Q: How can a small binder hold a site that combines an oily, leucine-rich helix, scattered charges and a loop-like tail? The target is SsgD from Streptomyces.

Target sequence: MLRTVEQSIPAHLVNGTPPIASMTVRLVYTADDPLAVRMTFPAAASLHGSSVTWVFARDLLDSGLRAPSGRGDVRIRPCGRTRTTVELRSPQGVALLRFATGRLRHFLLHSYTAVPADLESRALGIDAALAALLPGARDTQE

Starting minibinder, 63 residues: PIVRNFILPDGRRLRVTVVELPNGELEATADLTSDGRVKTRTVRFAGDDYEGLSRLLDAVLHN

Here is the predicted structure of the unmutated complex.
Amino acid sequence: MLRTVEQSIPAHLVNGTPPIASMTVRLVYTADDPLAVRMTFPAAASLHGSSVTWVFARDLLDSGLRAPSGRGDVRIRPCGRTRTTVELRSPQGVALLRFATGRLRHFLLHSYTAVPADLESRALGIDAALAALLPGARDTQE
Amino acid sequence: PIVRNFILPDGRRLRVTVVELPNGELEATADLTSDGRVKTRTVRFAGDDYEGLSRLLDAVLHN
């Protein structure tokens, strides 16, 4: 009955020292904390020499694959058709990470088989898609 | 289920219904009403709302 999804995904740290550091980032989703995704960085990439885990909303990741999302410490946005930028902000600085969008989408799909998305949150994405696909259409109360 | 109703610029009525399946996929159905007749199409997709709904709308509006 373990409902944990793990995926190691290559990432490029765009603004690192040295620049263009490549690393493997571990993404974890668990049914025990169903709204959140955990992104763990290897110790070699940390200023403190230990692995670091960032926790943020699964909905933020999902939305960020389609359009710029987030206004806080974690911001996610598409980068062209095939890549996604994840921005992590802390008092120590800002990290810009670039991932293959397909790998992030694969992780999300697996997480949704573990715990389906909340339909109310999903409705916002569906409404945005319908508005884009049906220009000139008028909503009715039916 | 998520249900949305529209009147298209040409006057036809469109109803889109989205249901989440047990496996986490979405099943979206479009009912297009024109002159009292209803045309229905259904698509299943995961993850990408725009792409999935685009396939649905192409099927109901172009077939």

A: It must cover the hydrophobic side chains while leaving polar groups with partners or water. The starting binder, our first baseline, rests its helix and sheet on the target helix and pairs its first strand with the tail. All structures and outcomes here come from computed predictions of the interface, not from measurements.

Q: What happens with the binder mutations Ile7Glu, Leu26Tyr and Leu53Val?

A: In the first strand, Ile7 makes a backbone hydrogen bond with target Arg138 and touches Thr140. Third-strand Leu26 meets target Arg122, and helical Leu53 meets target Ile126 and Leu130. Predicted affinity is lower. The candidate cannot be placed reliably, so lost hydrophobic contact is only a possible cause.

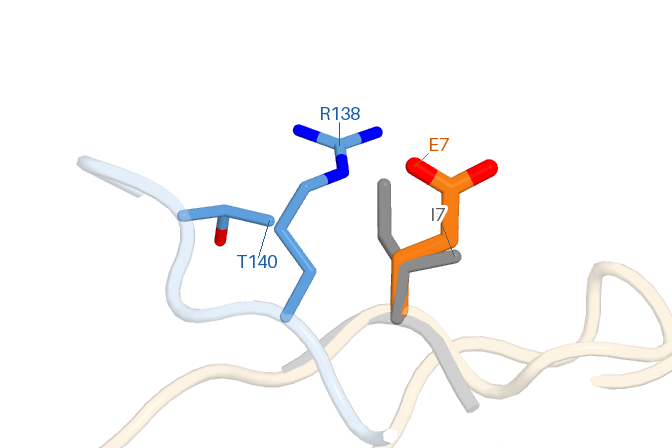
Ile7Glu is overlaid on the baseline pose near target Arg138 and Thr140, with the old side chain gray, the new one orange and target residues blue. Here and below, any dashes link polar atoms that lie close in one sampled model; the description keeps to bonds found in a majority of the models.

Q: What about Ile7Val, Leu14Ala and Ala46Val?

A: Ile7 lies along the tail, second-strand Leu14 touches target Leu134, and loop residue Ala46 grazes target Leu109. The set is predicted to impair binding. No dependable pose emerges, though trimming two side chains may leave the tail less covered.

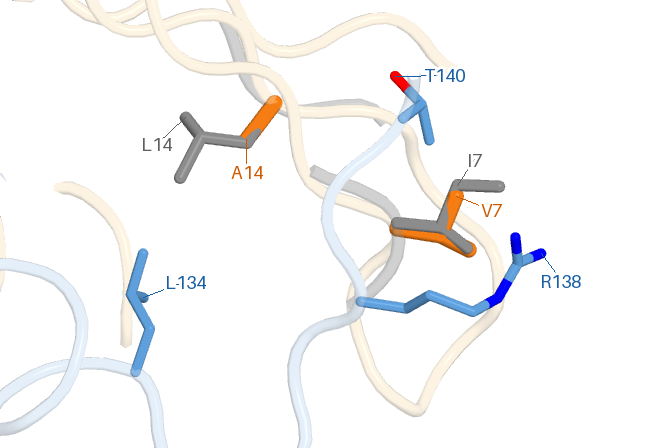
Ile7Val and Leu14Ala are overlaid near target Leu134, Arg138 and Thr140.

Q: And Phe6Met, Glu20Tyr and Leu26Glu?

A: First-strand Phe6 contacts target Leu130, Leu134, Ala137 and Asp139. Second-strand Glu20 touches target Pro116 and bonds to the Ala117 backbone, while binder Leu26 meets target Arg122. The modelled interface improves, making this the baseline. Tyr20 hydrogen-bonds to target Asp62 and leans on Arg122, Met6 keeps target Ala137, and Glu26 brushes target Ile126. The tyrosine may offset lost packing, but its contribution is not isolated.

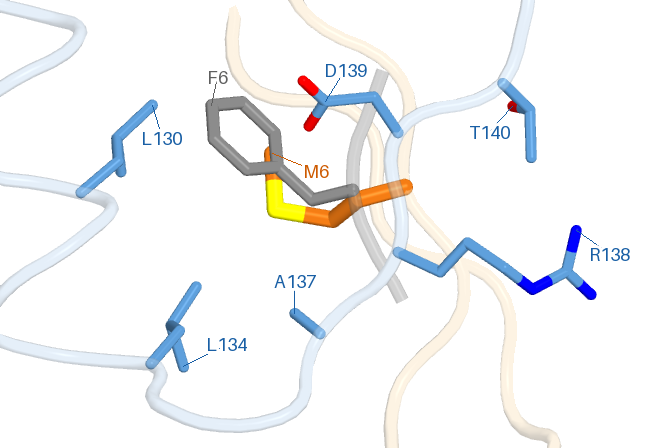
Phe6Met is shown with target Leu130, Leu134, Ala137 and Asp139.

Q: How do Arg4Lys and Asp48Asn fare?

A: First-strand Arg4 forms a salt bridge with target Asp127 and touches Leu130; the binder's loop residue Asp48 has no steady partner. Predicted affinity is higher, and both mutations carry forward. Lys4 preserves those contacts, while Asn48 gains a backbone bond with target Leu65 and rests against Pro78. Removing a charge may let that loop settle closer.

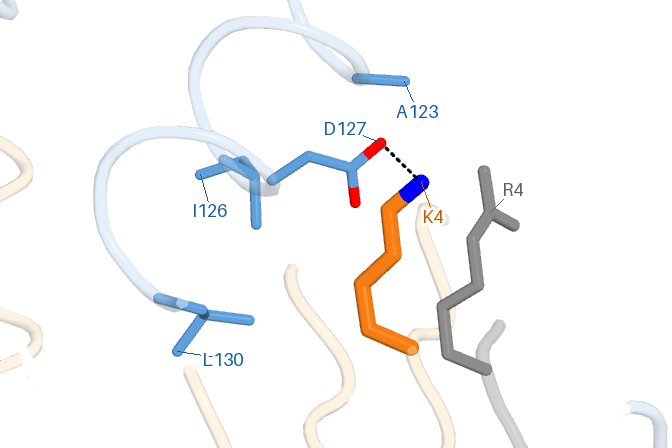
Arg4Lys appears beside target Asp127 and Leu130.

Q: What of Lys4Arg, Tyr20His, Glu26Ile and Leu61Ile?

A: Lys4 pairs with target Asp127. Tyr20 now lies against target Arg66 and Arg122, Glu26 forms a salt bridge with that Arg66, and helical Leu61 grazes target Leu134. The modelled interface deteriorates sharply, leaving no trustworthy pose. Arginine served at position 4 before, so disruption around target Arg66 seems a likelier cause.

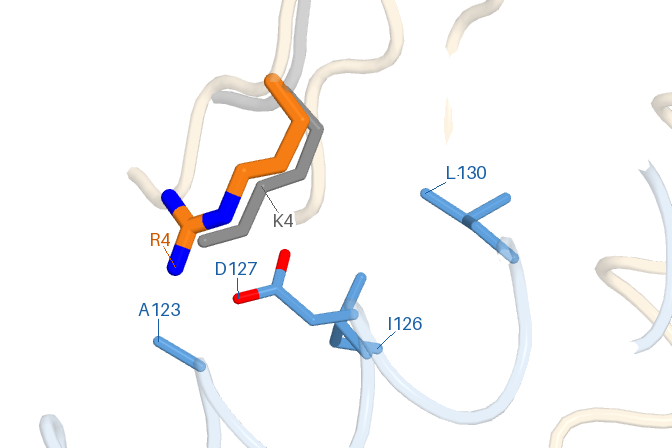
Lys4Arg is overlaid near target Asp127 and Leu130.

Q: Suppose the mutations are Arg15His, Tyr20Glu, Pro22Tyr and Leu57Tyr?

A: In the second strand, Arg15 brushes target Glu142, Tyr20 meets the two target arginines, and Pro22 grazes target Leu109. Helical Leu57 contacts target Leu133 and Leu134. Predicted affinity is far lower. Placement is uncertain, but losing the ring at 20 or crowding the leucines could contribute.

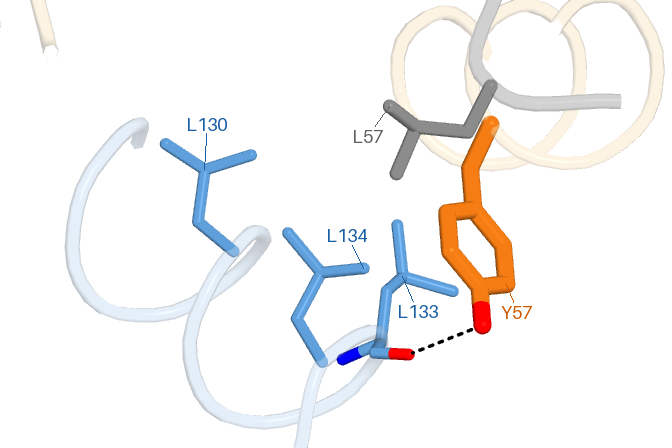
Leu57Tyr is shown among target Leu130, Leu133 and Leu134.

Q: What do Pro22Arg and Asp49Pro do?

A: Pro22 has only that glancing contact. In the binder helix, Asp49 holds target Arg66 through a salt bridge and a backbone bond, and touches Ile126. The pair is predicted to be very harmful, with no reliable pose. Proline lacks both the charge and a backbone NH, which may undo this attachment to Arg66.

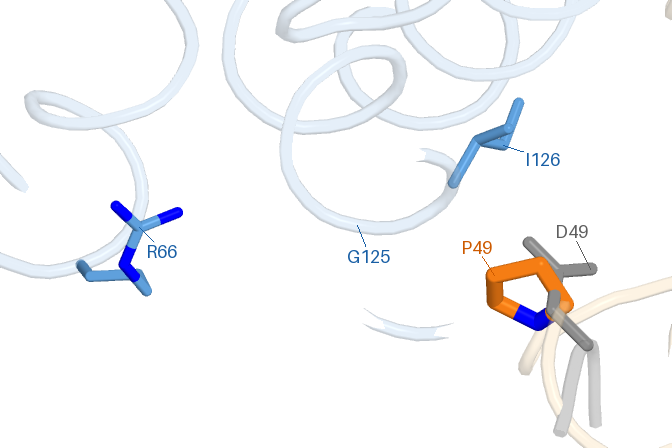
Asp49Pro appears with target Arg66, Gly125 and Ile126.

Q: And Arg15Ala with Glu26Val?

A: Arg15 scarcely reaches target Glu142, while Glu26 pairs with target Arg66. This candidate is predicted to impair binding severely. Its position is unresolved, but valine cannot keep a salt bridge that this baseline may depend on.

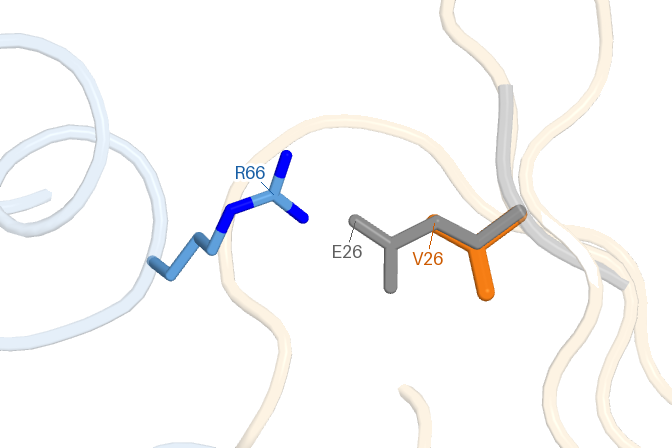
Glu26Val is overlaid beside target Arg66.

Q: How about Asn23Glu, Gly24Asp, Leu53Trp and Arg55Glu?

A: In a binder loop, Asn23 grazes target Leu109 and the Gly24 backbone bonds to target Arg105. On the helix, Leu53 covers target Ile126 and Leu130, and Arg55 sits near the similarly charged target Arg81. Predicted affinity is much lower. With no credible pose, one can only suspect that tryptophan's bulk or the altered loop outweighs any relief of repulsion.

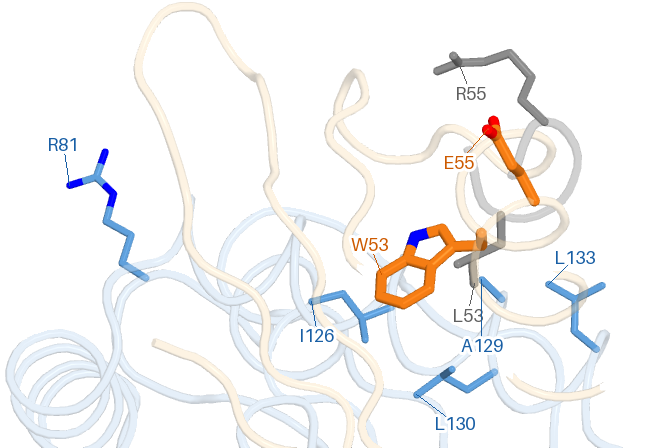
Leu53Trp and Arg55Glu are shown with target Arg81, Ile126 and Leu130.

Q: What comes of Ile2Leu, Ile7Leu and Arg15Phe?

A: First-strand Ile2 touches target Arg122, Ala123 and Ile126. Ile7 lies against target Arg138 and Thr140, and Arg15 skims target Glu142. The modelled interface deteriorates greatly, and no clear placement remains. Leucine favors strands less than beta-branched isoleucine does, which might matter here.

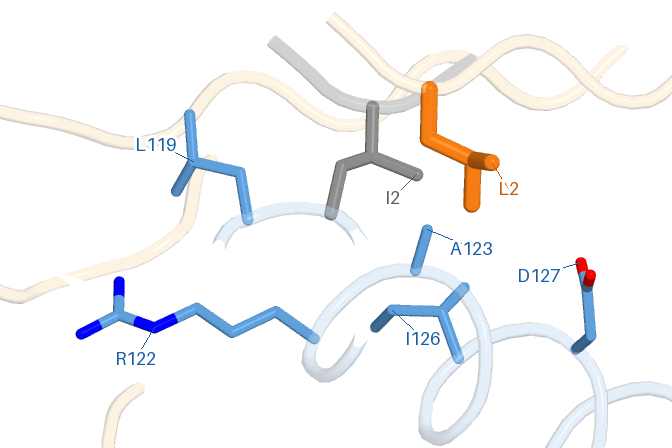
Ile2Leu appears near target Arg122, Ala123 and Ile126.

Q: What if Pro22Arg, Asn23Asp, Glu26Met and Asp49Pro come together?

A: Pro22 and Asn23 hardly reach target Leu109, while Glu26 and Asp49 both pair with target Arg66. The combination is predicted to improve binding greatly and becomes the baseline. The binder shifts its pose. Arg22 lies against target Trp54, Phe56 and Val74, bonds to the Val55 backbone and forms a salt bridge with Asp73. Binder Asp23 pairs backbones with target Val55, Met26 meets target Leu124, and Pro49 meets target Gly125 and Ile126.

Pro22Arg and Asp49Pro were predicted to be harmful as a pair, so Asp23, Met26 or both change their effect, perhaps by favoring a pose where arginine finds aromatic rings beside an acid.

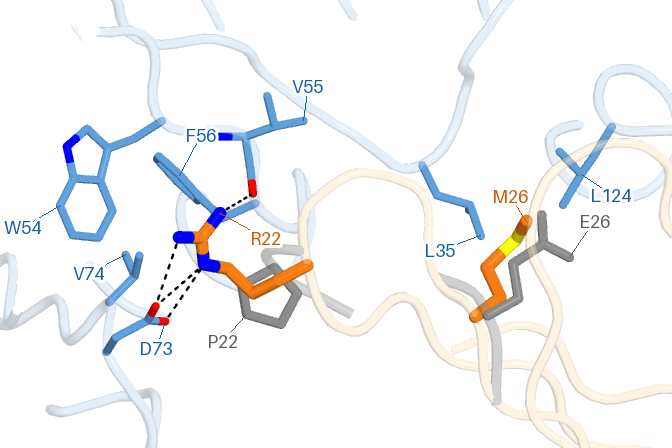
Pro22Arg and Glu26Met are shown with target Trp54, Phe56, Asp73 and Leu124, the old binder laid onto the new pose.

Q: How do Pro9Asn, Arg22Leu and Pro49Asp compare?

A: Loop residue Pro9 touches target Gly136, Arg22 occupies the aromatic patch, and Pro49 meets target Gly125 and Ile126. Predicted affinity is lower. Asn9 adds a bond to the target Pro135 backbone, but Asp49 only grazes target Leu124. Leu22 touches target Phe56 and Asp73 without arginine's salt bridge or hydrogen bond, plausibly part of the cost.

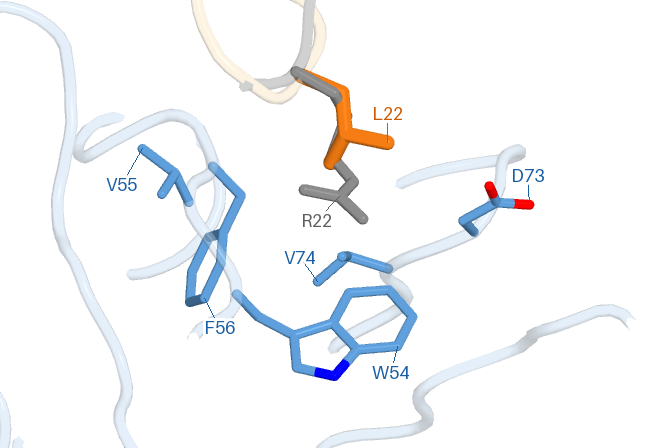
Arg22Leu appears with target Trp54, Val55, Phe56 and Asp73.

Q: And Leu8Tyr, Tyr20Glu and Tyr50Phe?

A: First-strand Leu8 contacts target Leu134. Tyr20 now rests on target Leu35, Ala36, Phe56 and Ala57, and helical Tyr50 on target Ala129 and Leu133. These mutations are predicted to be very harmful. No firm pose results, though a carboxylate probably suits Tyr20's nonpolar surroundings poorly.

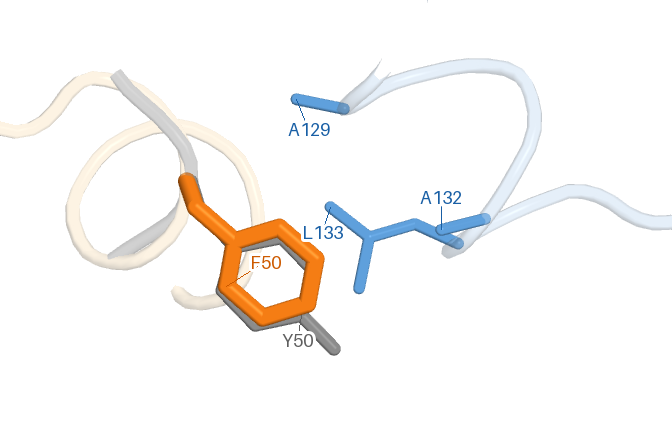
Tyr50Phe is overlaid near target Ala129, Ala132 and Leu133.

Q: What about Leu14Ile and Thr17Ile?

A: Both sit in the second strand, where Leu14 now only brushes target Leu134 and Thr17 has no steady partner. The pair is predicted to be harmless but brings no gain, so the baseline stays. Both isoleucines remain just as peripheral, which likely explains it.

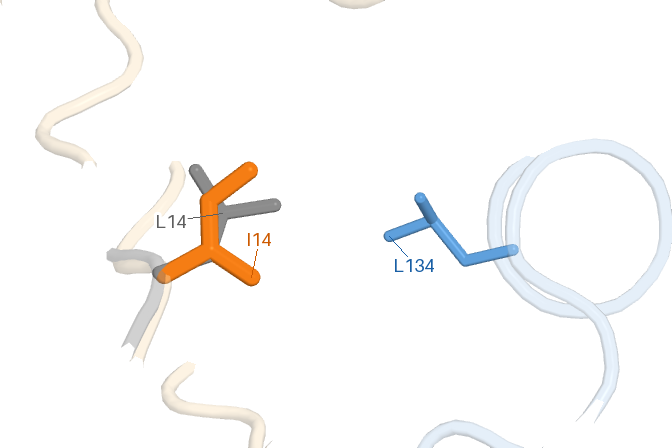
Leu14Ile is shown beside target Leu134.

Q: What follows from Ile7Val, Pro9Asp, Tyr20Asp and Tyr50Ser?

A: Ile7 and Pro9 line the target's tail, Tyr20 covers the patch around target Phe56, and Tyr50 covers target Ala129 and Leu133. Predicted affinity is far lower, and the pose is in doubt. Exchanging two rings for small polar groups probably sacrifices packing.

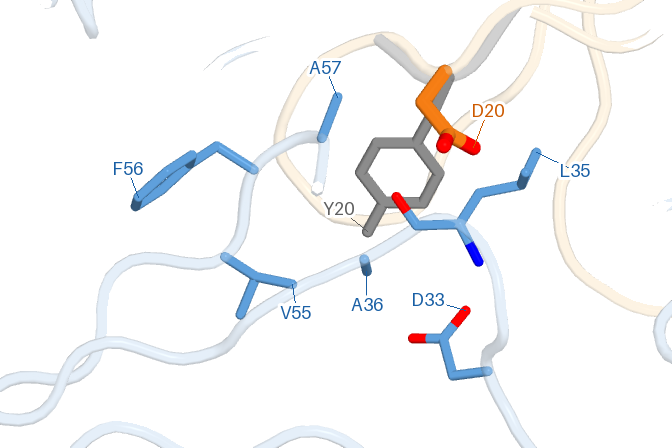
Tyr20Asp is overlaid near target Leu35, Ala36, Phe56 and Ala57.

Q: How does a candidate with Pro1Asn, Pro9Ala and Pro49Met do?

A: Terminal Pro1 grazes target Asp59, Pro9 touches target Gly136, and Pro49 meets target Gly125 and Ile126. Predicted affinity is about the same, and the baseline is retained. Asn1 and Ala9 keep the old contacts, and Met49 reaches target Leu124 and Ile126, so none of these prolines seems essential.

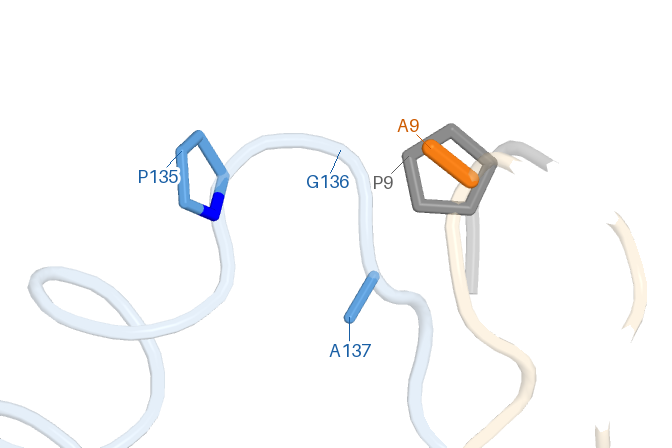
Pro9Ala appears with target Pro135, Gly136 and Ala137.

Q: And Asn5Gly with Tyr20Trp?

A: First-strand Asn5 touches and hydrogen-bonds to target Thr140 and Glu142, while Tyr20 sits on its nonpolar patch. The modelled interface deteriorates sharply. Gly5 keeps backbone bonding to target Thr140 but loses Glu142. Trp20 lies against target Arg122 instead, and binder Arg22 loses target Trp54, Val55 and Phe56. The larger ring may not fit, though glycine could also loosen the strand.

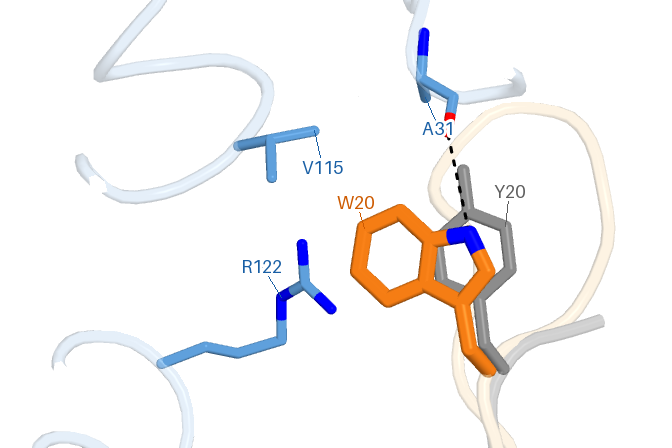
Tyr20Trp is shown with target Ala31, Val115 and Arg122, the old binder laid onto the new pose.

Q: Which design comes out best overall?

A: The one carrying Arg4Lys, Phe6Met, Glu20Tyr, Pro22Arg, Asn23Asp, Leu26Met, Asp48Asn and Asp49Pro. Its predicted affinity is far higher than the starting binder's, and its interface is modelled with confidence.

Its sequence: PIVKNMILPDGRRLRVTVVYLRDGEMEATADLTSDGRVKTRTVRFAGNPYEGLSRLLDAVLHN

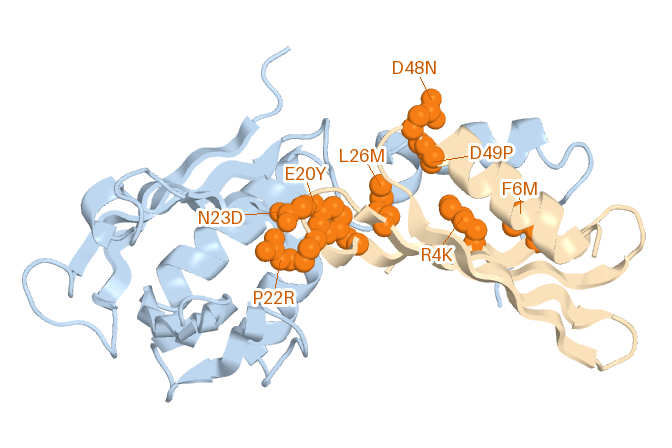
The final complex shows the target in pale blue and the binder in pale orange, with side chains that differ from the start as orange spheres.

Q: What does this target want from a binder?

A: The predictions favor engaging three surfaces. Around the target's strands, they favor binder Tyr20 on the nonpolar patch and Arg22 against target Trp54, Phe56 and Asp73, accompanied by binder Asp23 and Met26.

Along the target's Ile126, Leu130, Leu133 and Leu134, they favor hydrophobic cover from binder Met6, Leu8, Val18, Tyr50, Leu53 and Leu57. Nearby, binder Ile2 meets target Leu35, and a positive side chain at position 4 pairs with target Asp127.

At the tail, they favor backbone pairing from binder Asn5 and Ile7 to target Thr140 and Arg138. Binder positions 1, 9, 14, 17 and 49 allow some variation in this design.

The predictions disfavor candidates with an acid, histidine or tryptophan at 20, leucine at 22, replacements for Ile7, or resized side chains at 53 and 57. Those mutations all came in groups, so each warning is an inference, and a mutation's predicted effect can reverse when its neighbors and the pose change.